Substitutions in a minibinder against a Streptomyces pyridoxine/pyridoxamine 5'-phosphate oxidase

The starting design is a 77-residue minibinder modelled against pyridoxine/pyridoxamine 5'-phosphate oxidase from Streptomyces. Nothing here has been assayed: the structures and all effects on binding are a model's predictions.

Target sequence: MTPFGGFDSVTTSLLDDKNFATLATVNPDGGPQTSVVWYVREGDTVLISVTANRKKARNIERDPRVSLAVFDLSNPYRSAEIRGTAELLPDPDKVLPKRLSQRYLGEDPPPETASRLIVRITPERVNGFTV

Starting binder: SVKEAYEKVLFLAVYFLFDDDDNPNMTPEKLERKKKEVAKLFIEAMKLYQIYLKTGDEGIEKELESLLKQVKDTINQ

The two are predicted to dock like this:
Amino acid sequence: MTPFGGFDSVTTSLLDDKNFATLATVNPDGGPQTSVVWYVREGDTVLISVTANRKKARNIERDPRVSLAVFDLSNPYRSAEIRGTAELLPDPDKVLPKRLSQRYLGEDPPPETASRLIVRITPERVNGFTV
Amino acid sequence: SVKEAYEKVLFLAVYFLFDDDDNPNMTPEKLERKKKEVAKLFIEAMKLYQIYLKTGDEGIEKELESLLKQVKDTINQ
């Protein structure tokens, strides 16, 4: 695999469509943990909103290695695995959960008191299916 | 559209059902009760969508919107 030089047009199209993504993080014992997430692409990165103190947030803070799998539900030949490094960024105004709720549900999320963090994934390797 | 209403139920229910298993903001008993109810509502939505695919009944959109509201209410209780 070549070093990451940006998403190609097929991967960009897949990520810009509304799909599920499965996020893998590393547990304290080195084992994998997966969960389903909502995402949005920002340039050559992928953004995910997490509630602080959840397992995926604690895992990323300790070990930033992540993998994200996405496929088109209506055409599973369109798929990608994105391996990379995640960083946790503050989101005190909860901009990202609002953006994601608008994207996936077409509406703002309910008010919440829990803190939110942005997971920004910088890809290092992308394995896409080319059609 | 009926498809859009169904997809919103799908995206919300699956997101909730397949989140991390450690939620510090509620008891395990409360979380389990919510997951059972969301799963029930999702199954109802799947059945309604199958009826739409067979019949073309556009009235199913309102039923799916009602189910979406019930999913949101359950999650946010």
């Amino acid at each position: 695999m070549t070093p990451f030089g940006g998403f190609d047009s097929v991967t960009t199209s897949l990520l810009d469509d509304k799909n599920f993504a499965t996020l893998a993080t590393v547990n304290p014992d080195g084992g994998p943990q997966t969960s389903v997430v909502w995402y949005v692409r920002e340039g050559d990165t992928v953004l995910i909103s997490v509630t602080a103190n959840r397992k995926k947030a604690r895992n990323i803070e300790r070990d930033p290695r992540v993998s994200l799998a996405v496929f088109d539900l209506s055409n599973p030949y369109r798929s990608a695995e994105i391996r990379g490094t995640a960083e946790l960024l503050p989101d005190p105004d909860k901009v990202l959960p609002k953006r994601l709720s608008q994207r996936y549900l077409g509406e703002d999320p309910p008010p919440e008191t829990a803190s939110r963090l942005i997971v920004r994934i910088t890809p290092e390797r992308v394995n896409g299916f080319t059609v | 559209s009926v498809k859009e209403a169904y997809e919103k139920v799908l995206f919300l229910a699956v997101y909730f059902l397949f989140d991390d298993d450690d939620n510090p903001n509620m008891t395990p008993e409360k979380l389990e009760r919510k997951k059972k109810e969301v799963a029930k509502l999702f199954i109802e939505a799947m059945k309604l969508y199958q009826i739409y695919l067979k019949t073309g009944d556009e009235g199913i959109e309102k039923e799916l919107e009602s189910l979406l509201k019930q999913v949101k209410d359950t999650i946010n209780q």

The binder's first helix lays L10, F11, L12, V14, Y15 and F18 across a largely hydrophobic target surface that includes F20, V36, W38, Y104 and L105. The following loop presents D19 through D22 to the target's basic R54, K55, K56 and R58. From the third helix, K72 forms a salt bridge with target E107.

Every substitution is in the binder. Each mutant is built on and compared with the reference, the best design so far, which is initially the starting design.

1. What do N23R and L68Y do together? Loop residue N23 rests against target R54, while L68, in the third helix, has no steady target contact. The pair is predicted to be beneficial and enters the reference. Y68 lies against target E107 and hydrogen-bonds to it, and binder K8 trades target L105 for a salt bridge with E107. R23 puts a like charge near target R54, so the tyrosine is the likelier contributor, though neither is tested alone.

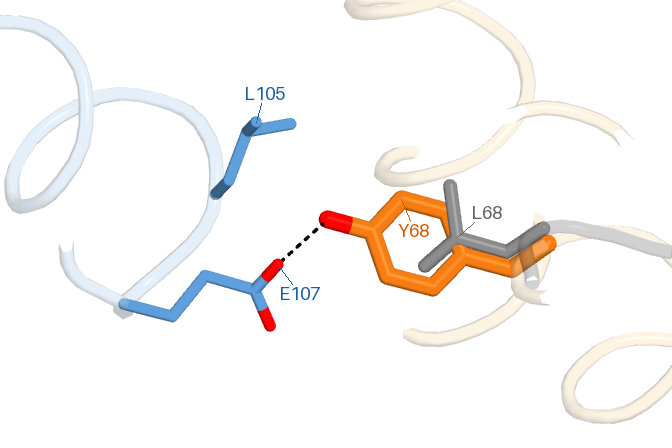
L68Y near target L105 and E107, with the old side chain gray, the new one orange and target residues blue. Dashes in these pictures mark polar contacts in a single prediction; the text goes by what most predictions agree on, which may be fewer bonds.

2. How does the complex respond to D22E with N76F? In the loop, D22 hydrogen-bonds with target R54 and the backbone of K55, and pairs with R58; N76, in the third helix, touches target P110. The prediction is neutral, and the reference stands. E22 keeps the R58 salt bridge but loses the K55 hydrogen bond, while F76 still meets P110. Either both changes matter little or they offset each other.

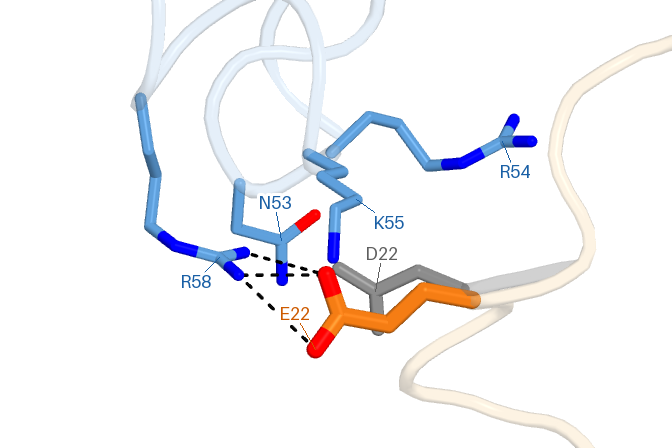
D22E with target N53, R54, K55 and R58.

3. What follows from Y15R, T74I and N76R? Y15 lies against target V37 and W38, T74 in the third helix has no steady partner, and N76 touches target P110. This mutant comes out ahead in the prediction, and all three substitutions are kept. R15 retains W38, R76 retains P110, and I74 makes no steady contact. Binder F11 now also nestles against W38, and binder E7 pairs with target K18. A flexible arginine may leave F11 more room than tyrosine does, but the credit cannot be divided.

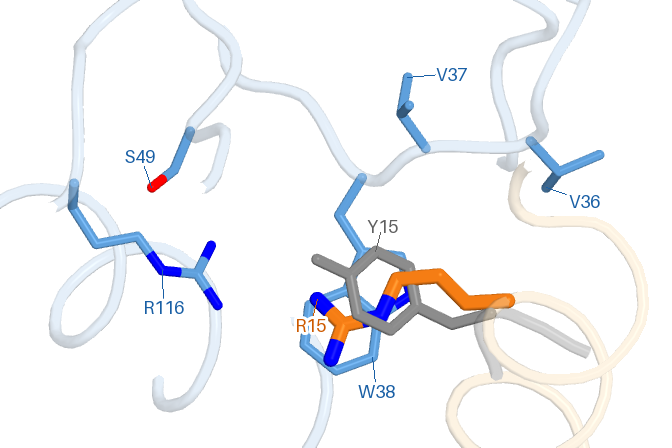
Y15R with target V36, V37, W38, S49 and R116.

4. What happens with F11L, D20M and R76A? F11 sits among target K18, N19, F20, W38, L73 and Y104; D20 forms salt bridges with target R54 and K56; R76 touches target P110. Predicted binding is much weaker, and the mutant is discarded. The binder shifts position: L11 reaches only F20, W38 and Y104, M20 moves to target V37 and W38, and A76 loses P110. Shrinking the aromatic anchor while removing a loop charge probably loosens two attachment points at once.

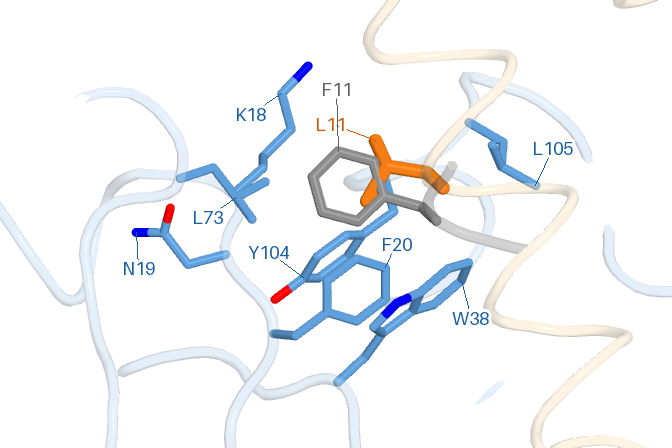
F11L among target K18, N19, F20, W38, L73, Y104 and L105.

5. How do F11Y, R15K and D22S fare? F11 and R15 both touch target W38, and D22 engages target R54, K55 and R58. The set is predicted to be deleterious and is dropped. Y11 gains a hydrogen bond to the backbone of target K18 but no longer nestles against N19, W38 or L73. K15 keeps W38, while S22 has no steady partner. The new bond probably cannot repay the lost packing and salt bridges.

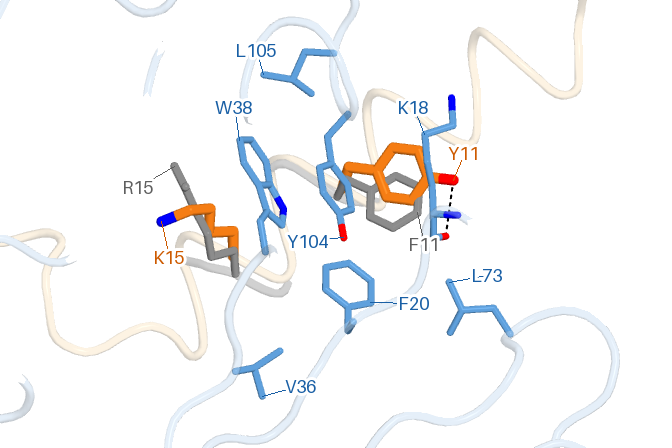
F11Y and R15K with target K18, F20, W38 and Y104.

6. What is the effect of F18V, R23S and K72R? F18, ending the first helix, covers target V36 and shares a backbone hydrogen bond with it. R23 sits near target R54, and K72 pairs with target E107. The mutant falls behind in the prediction and is set aside. S23 removes the like charge and R72 keeps the salt bridge, but V18 loses the backbone bond, and binder F11 loses target W38. A β-branched residue may seat this helix end poorly.

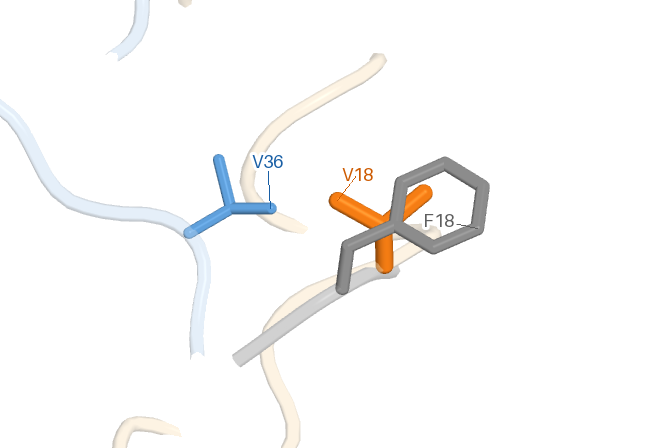
F18V beside target V36.

7. Where do F18Y and D19F lead? F18 holds target V36, and D19, first in the loop, forms salt bridges with target R54 and K56. The pair is predicted to diminish binding, so neither is kept. The binder repositions, leaving Y18 without a steady contact and F19 against target F20, V36, V37 and W38. The new ring seems to find hydrophobic surface at the expense of the original alignment.

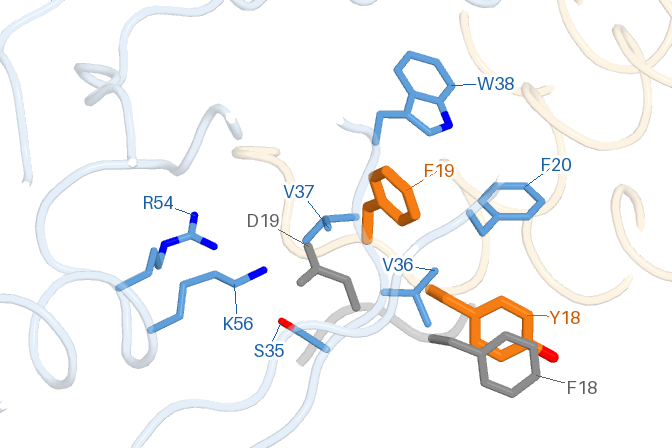
D19F and F18Y with target F20, V36, W38, R54 and K56.

8. What about D19L with Y68M? D19 pairs with target R54 and K56, and Y68 hydrogen-bonds to target E107. These substitutions are predicted to destabilize the complex greatly and are rejected. Neither L19 nor M68 finds a steady partner, and binder F18 loses its backbone bond to target V36. Nonpolar side chains cannot reproduce the polar links at either site, which likely explains the drop.

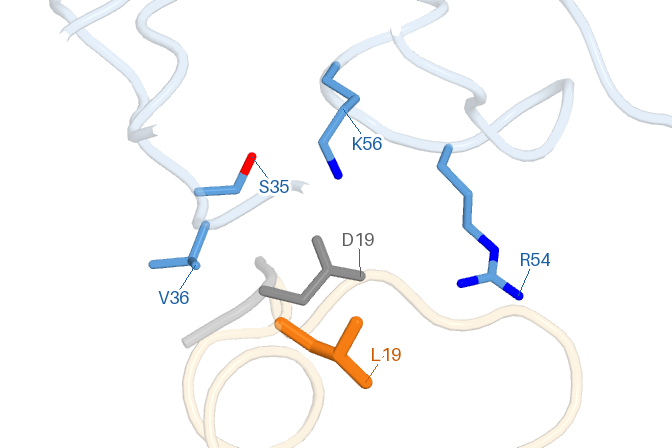
D19L with target S35, V36, R54 and K56.

9. What results from K8F, R15F and R76M? The old side chains touch target L105, W38 and P110, respectively. The mutant comes out far behind in the prediction, leaving the reference unchanged. All three contacts survive and F15 adds target V37, but binder F11 no longer nestles against W38 and binder E7 loses target K18. A ring at 15 may crowd F11, and removing three positive charges could also matter.

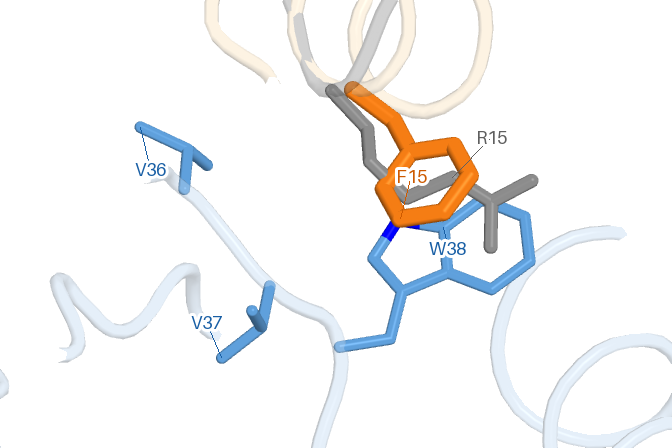
R15F with target V36, V37 and W38.

10. How does F18L combine with N25D? F18 meets target V36 through both side chain and backbone, while loop residue N25 has no steady target contact. The pair is predicted to boost binding and joins the reference. L18 preserves both V36 interactions and D25 still has no steady partner, so the contacts do not explain the gain. Leucine may fit more comfortably, or the extra negative charge may suit the target's basic patch from a distance.

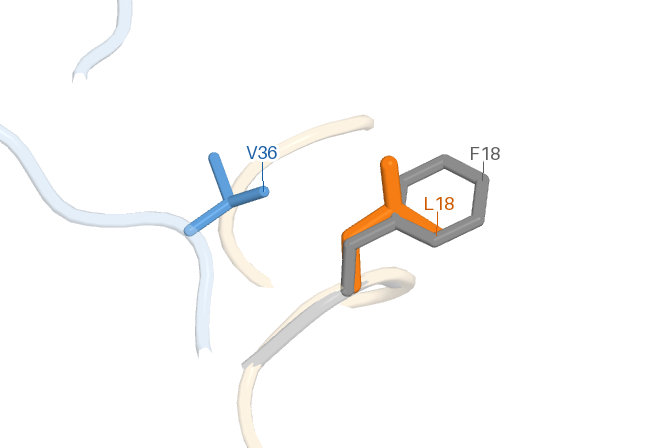
F18L beside target V36.

11. What do L10F, D19Y and R23K bring? L10 leans on target F20, D19 pairs with target R54 and K56, and R23 lies near R54. Predicted binding is far weaker, and none is retained. F10 adds target L73, Y19 turns to target V36 and V37, and K23 only grazes R54. Binder F11 and L18 lose their backbone bonds to target W38 and V36, suggesting that added hydrophobic contact does not compensate for a disturbed helix and lost salt bridges.

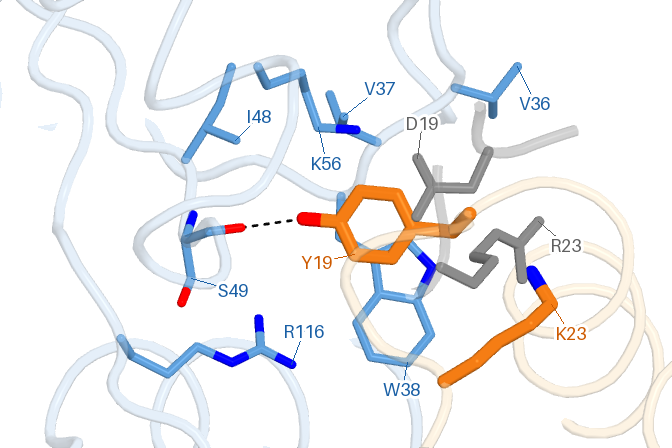
D19Y and R23K with target V36, V37, W38 and K56.

12. How does the loop take D22Y and R23E? D22 engages target R54, K55 and R58, whereas R23 brings a like charge near R54. The pair is predicted to be deleterious and goes no further. E23 does form a salt bridge with R54, but binder D19 and D20 lose theirs to that residue, and Y22 merely brushes it. Fixing one charge mismatch apparently fails to offset disrupting the wider network.

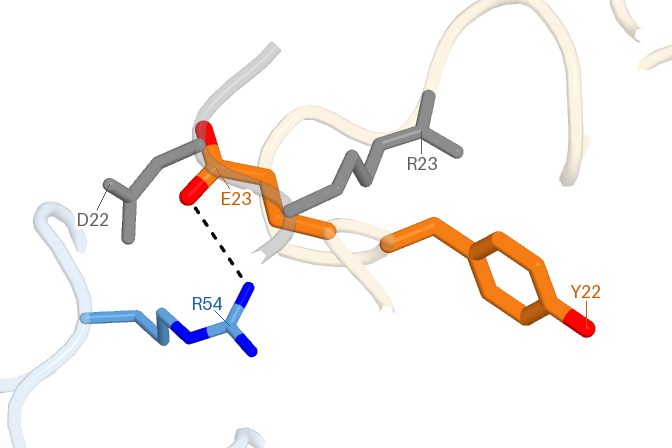
D22Y and R23E near target R54, with the old binder laid onto the new pose.

13. What comes of L18R with P24F? L18 holds target V36, and loop residue P24 rests on target R54. The prediction puts this mutant behind, so the reference stays. R18 keeps both V36 interactions and F24 reaches target N53 and R58, but binder D22 loses its hydrogen bond to the backbone of target K55. Losing proline may relax the loop, and arginine may be a poor neighbor for valine.

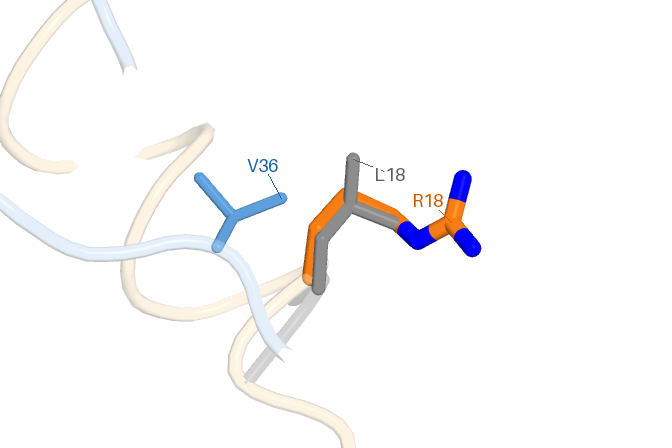
L18R beside target V36.

14. What is the outcome of D19N and D22E? D19 pairs with target R54 and K56, while D22 pairs with target R58 and hydrogen-bonds with R54 and K55. Together they are predicted to destabilize the complex and are not adopted. N19 hydrogen-bonds with target V36 and K56 but forms no salt bridges. E22 pairs with K55 and R58, giving up the aspartate's hydrogen bonds. Since D22E appears in the neutral mutant 2, the missing charge at 19 is the likelier cause.

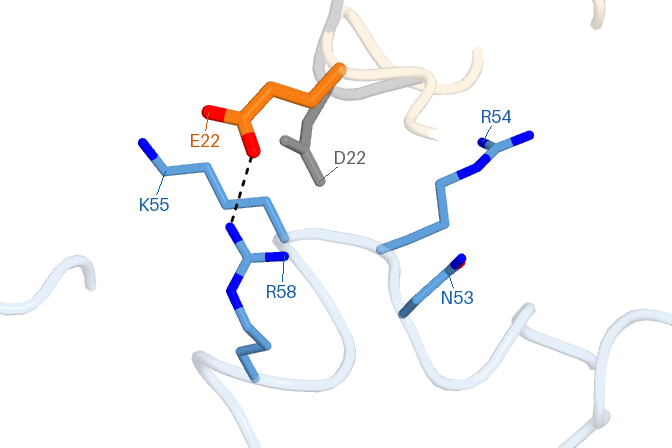
D22E with target N53, R54, K55 and R58.

15. How do E7Q, L10D and D22E perform? E7 forms a salt bridge with target K18, L10 leans on target F20, and D22 engages the target's basic patch. Predicted binding is weaker, and the reference holds. Q7 has no steady partner, D10 remains against F20, and E22 again pairs with target K55 and R58. A lost ion pair and a carboxylate pressed against an aromatic ring are both plausible costs.

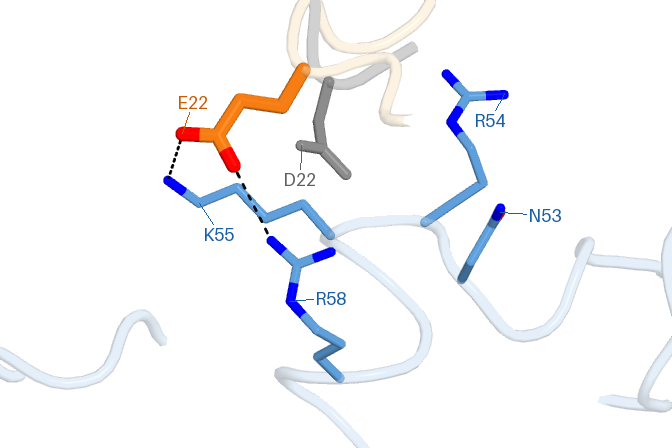
D22E beside target N53, R54, K55 and R58.

16. What happens when R15Y accompanies L18K? R15 lies against target W38, and L18 against target V36. The pair is predicted to diminish binding sharply and is discarded. Y15 touches target V37 and W38, and K18 of the binder keeps both V36 interactions. As with F15, binder F11 stops nestling against W38, which supports the crowding idea, although a charge beside V36 may add to the cost.

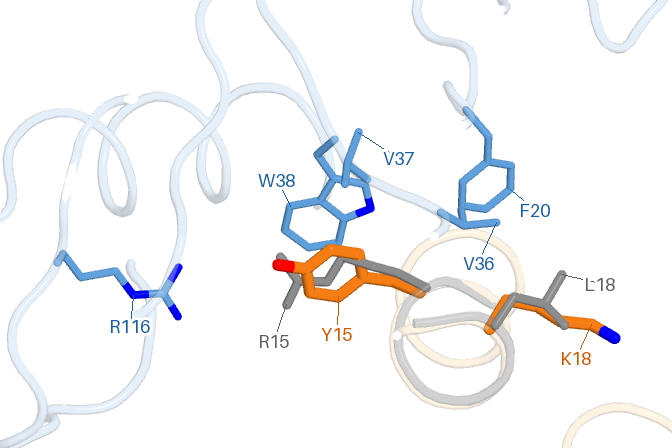
R15Y and L18K with target F20, V36, V37, W38 and R116.

17. What do V14Y and K72R change? V14, in the first helix, touches target F20, and K72 pairs with target E107. This mutant comes out behind in the prediction and is not kept. Y14 reaches both F20 and target V36, and R72 preserves the salt bridge, but binder F11 loses target L73. The bulky ring may nudge F11 aside, though K72R, also present in mutant 6, cannot be ruled out.

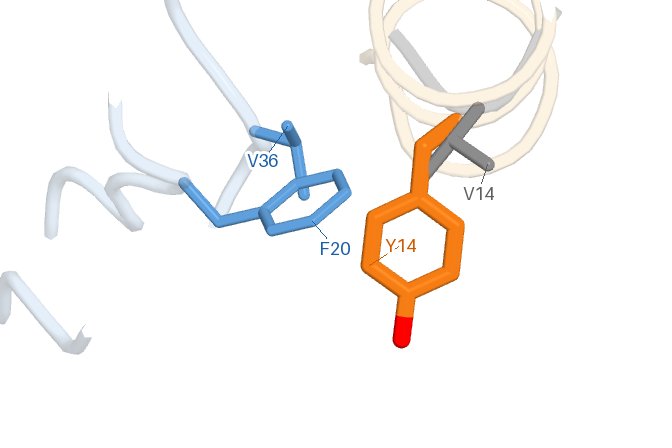
V14Y with target F20 and V36.

The best design overall is mutant 10, carrying Y15R, F18L, N23R, N25D, L68Y, T74I and N76R. Its predicted binding is far stronger than the starting design's, and its interface is modelled with confidence.

Final binder: SVKEAYEKVLFLAVRFLLDDDDRPDMTPEKLERKKKEVAKLFIEAMKLYQIYLKTGDEGIEKELESLYKQVKDIIRQ

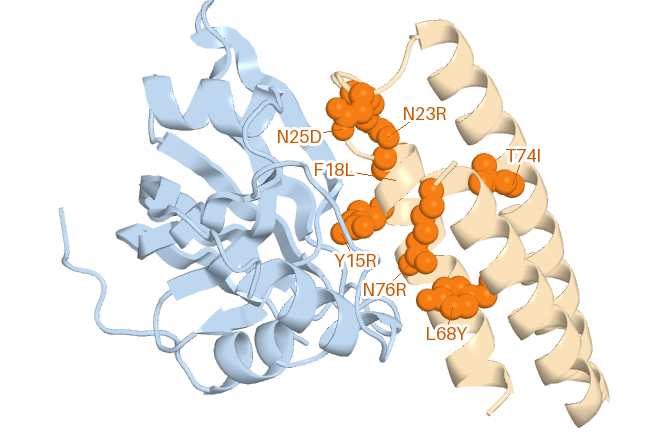
The final complex, with the target pale blue, the binder pale orange and side chains that differ from the start as orange spheres.

Because substitutions always come in groups, the preferences of single positions are inferences. On the binder's first helix, the predictions favor phenylalanine at 11 among target F20, W38 and Y104, flanked by modest aliphatic residues at 10 and 14. They favor arginine at 15 against target W38, leucine at 18 with its backbone bonded to target V36, and glutamate at 7 opposite target K18.

In the binder's loop, they favor acids at 19, 20 and 22 facing target R54, K55, K56 and R58. Every mutant that replaces D19 is predicted to bind more weakly, while glutamate at 22 is tolerated in one combination. On the third helix, they favor tyrosine at 68 and lysine at 72 to engage target E107.

The changes to avoid, by these predictions, are removing the loop's acidic side chains, placing rings at 14 or 15 beside binder F11, and putting charges at 10 or 18 against hydrophobic target residues. Extra contacts tend not to help when they displace that phenylalanine or break the backbone bonds to target V36 and W38.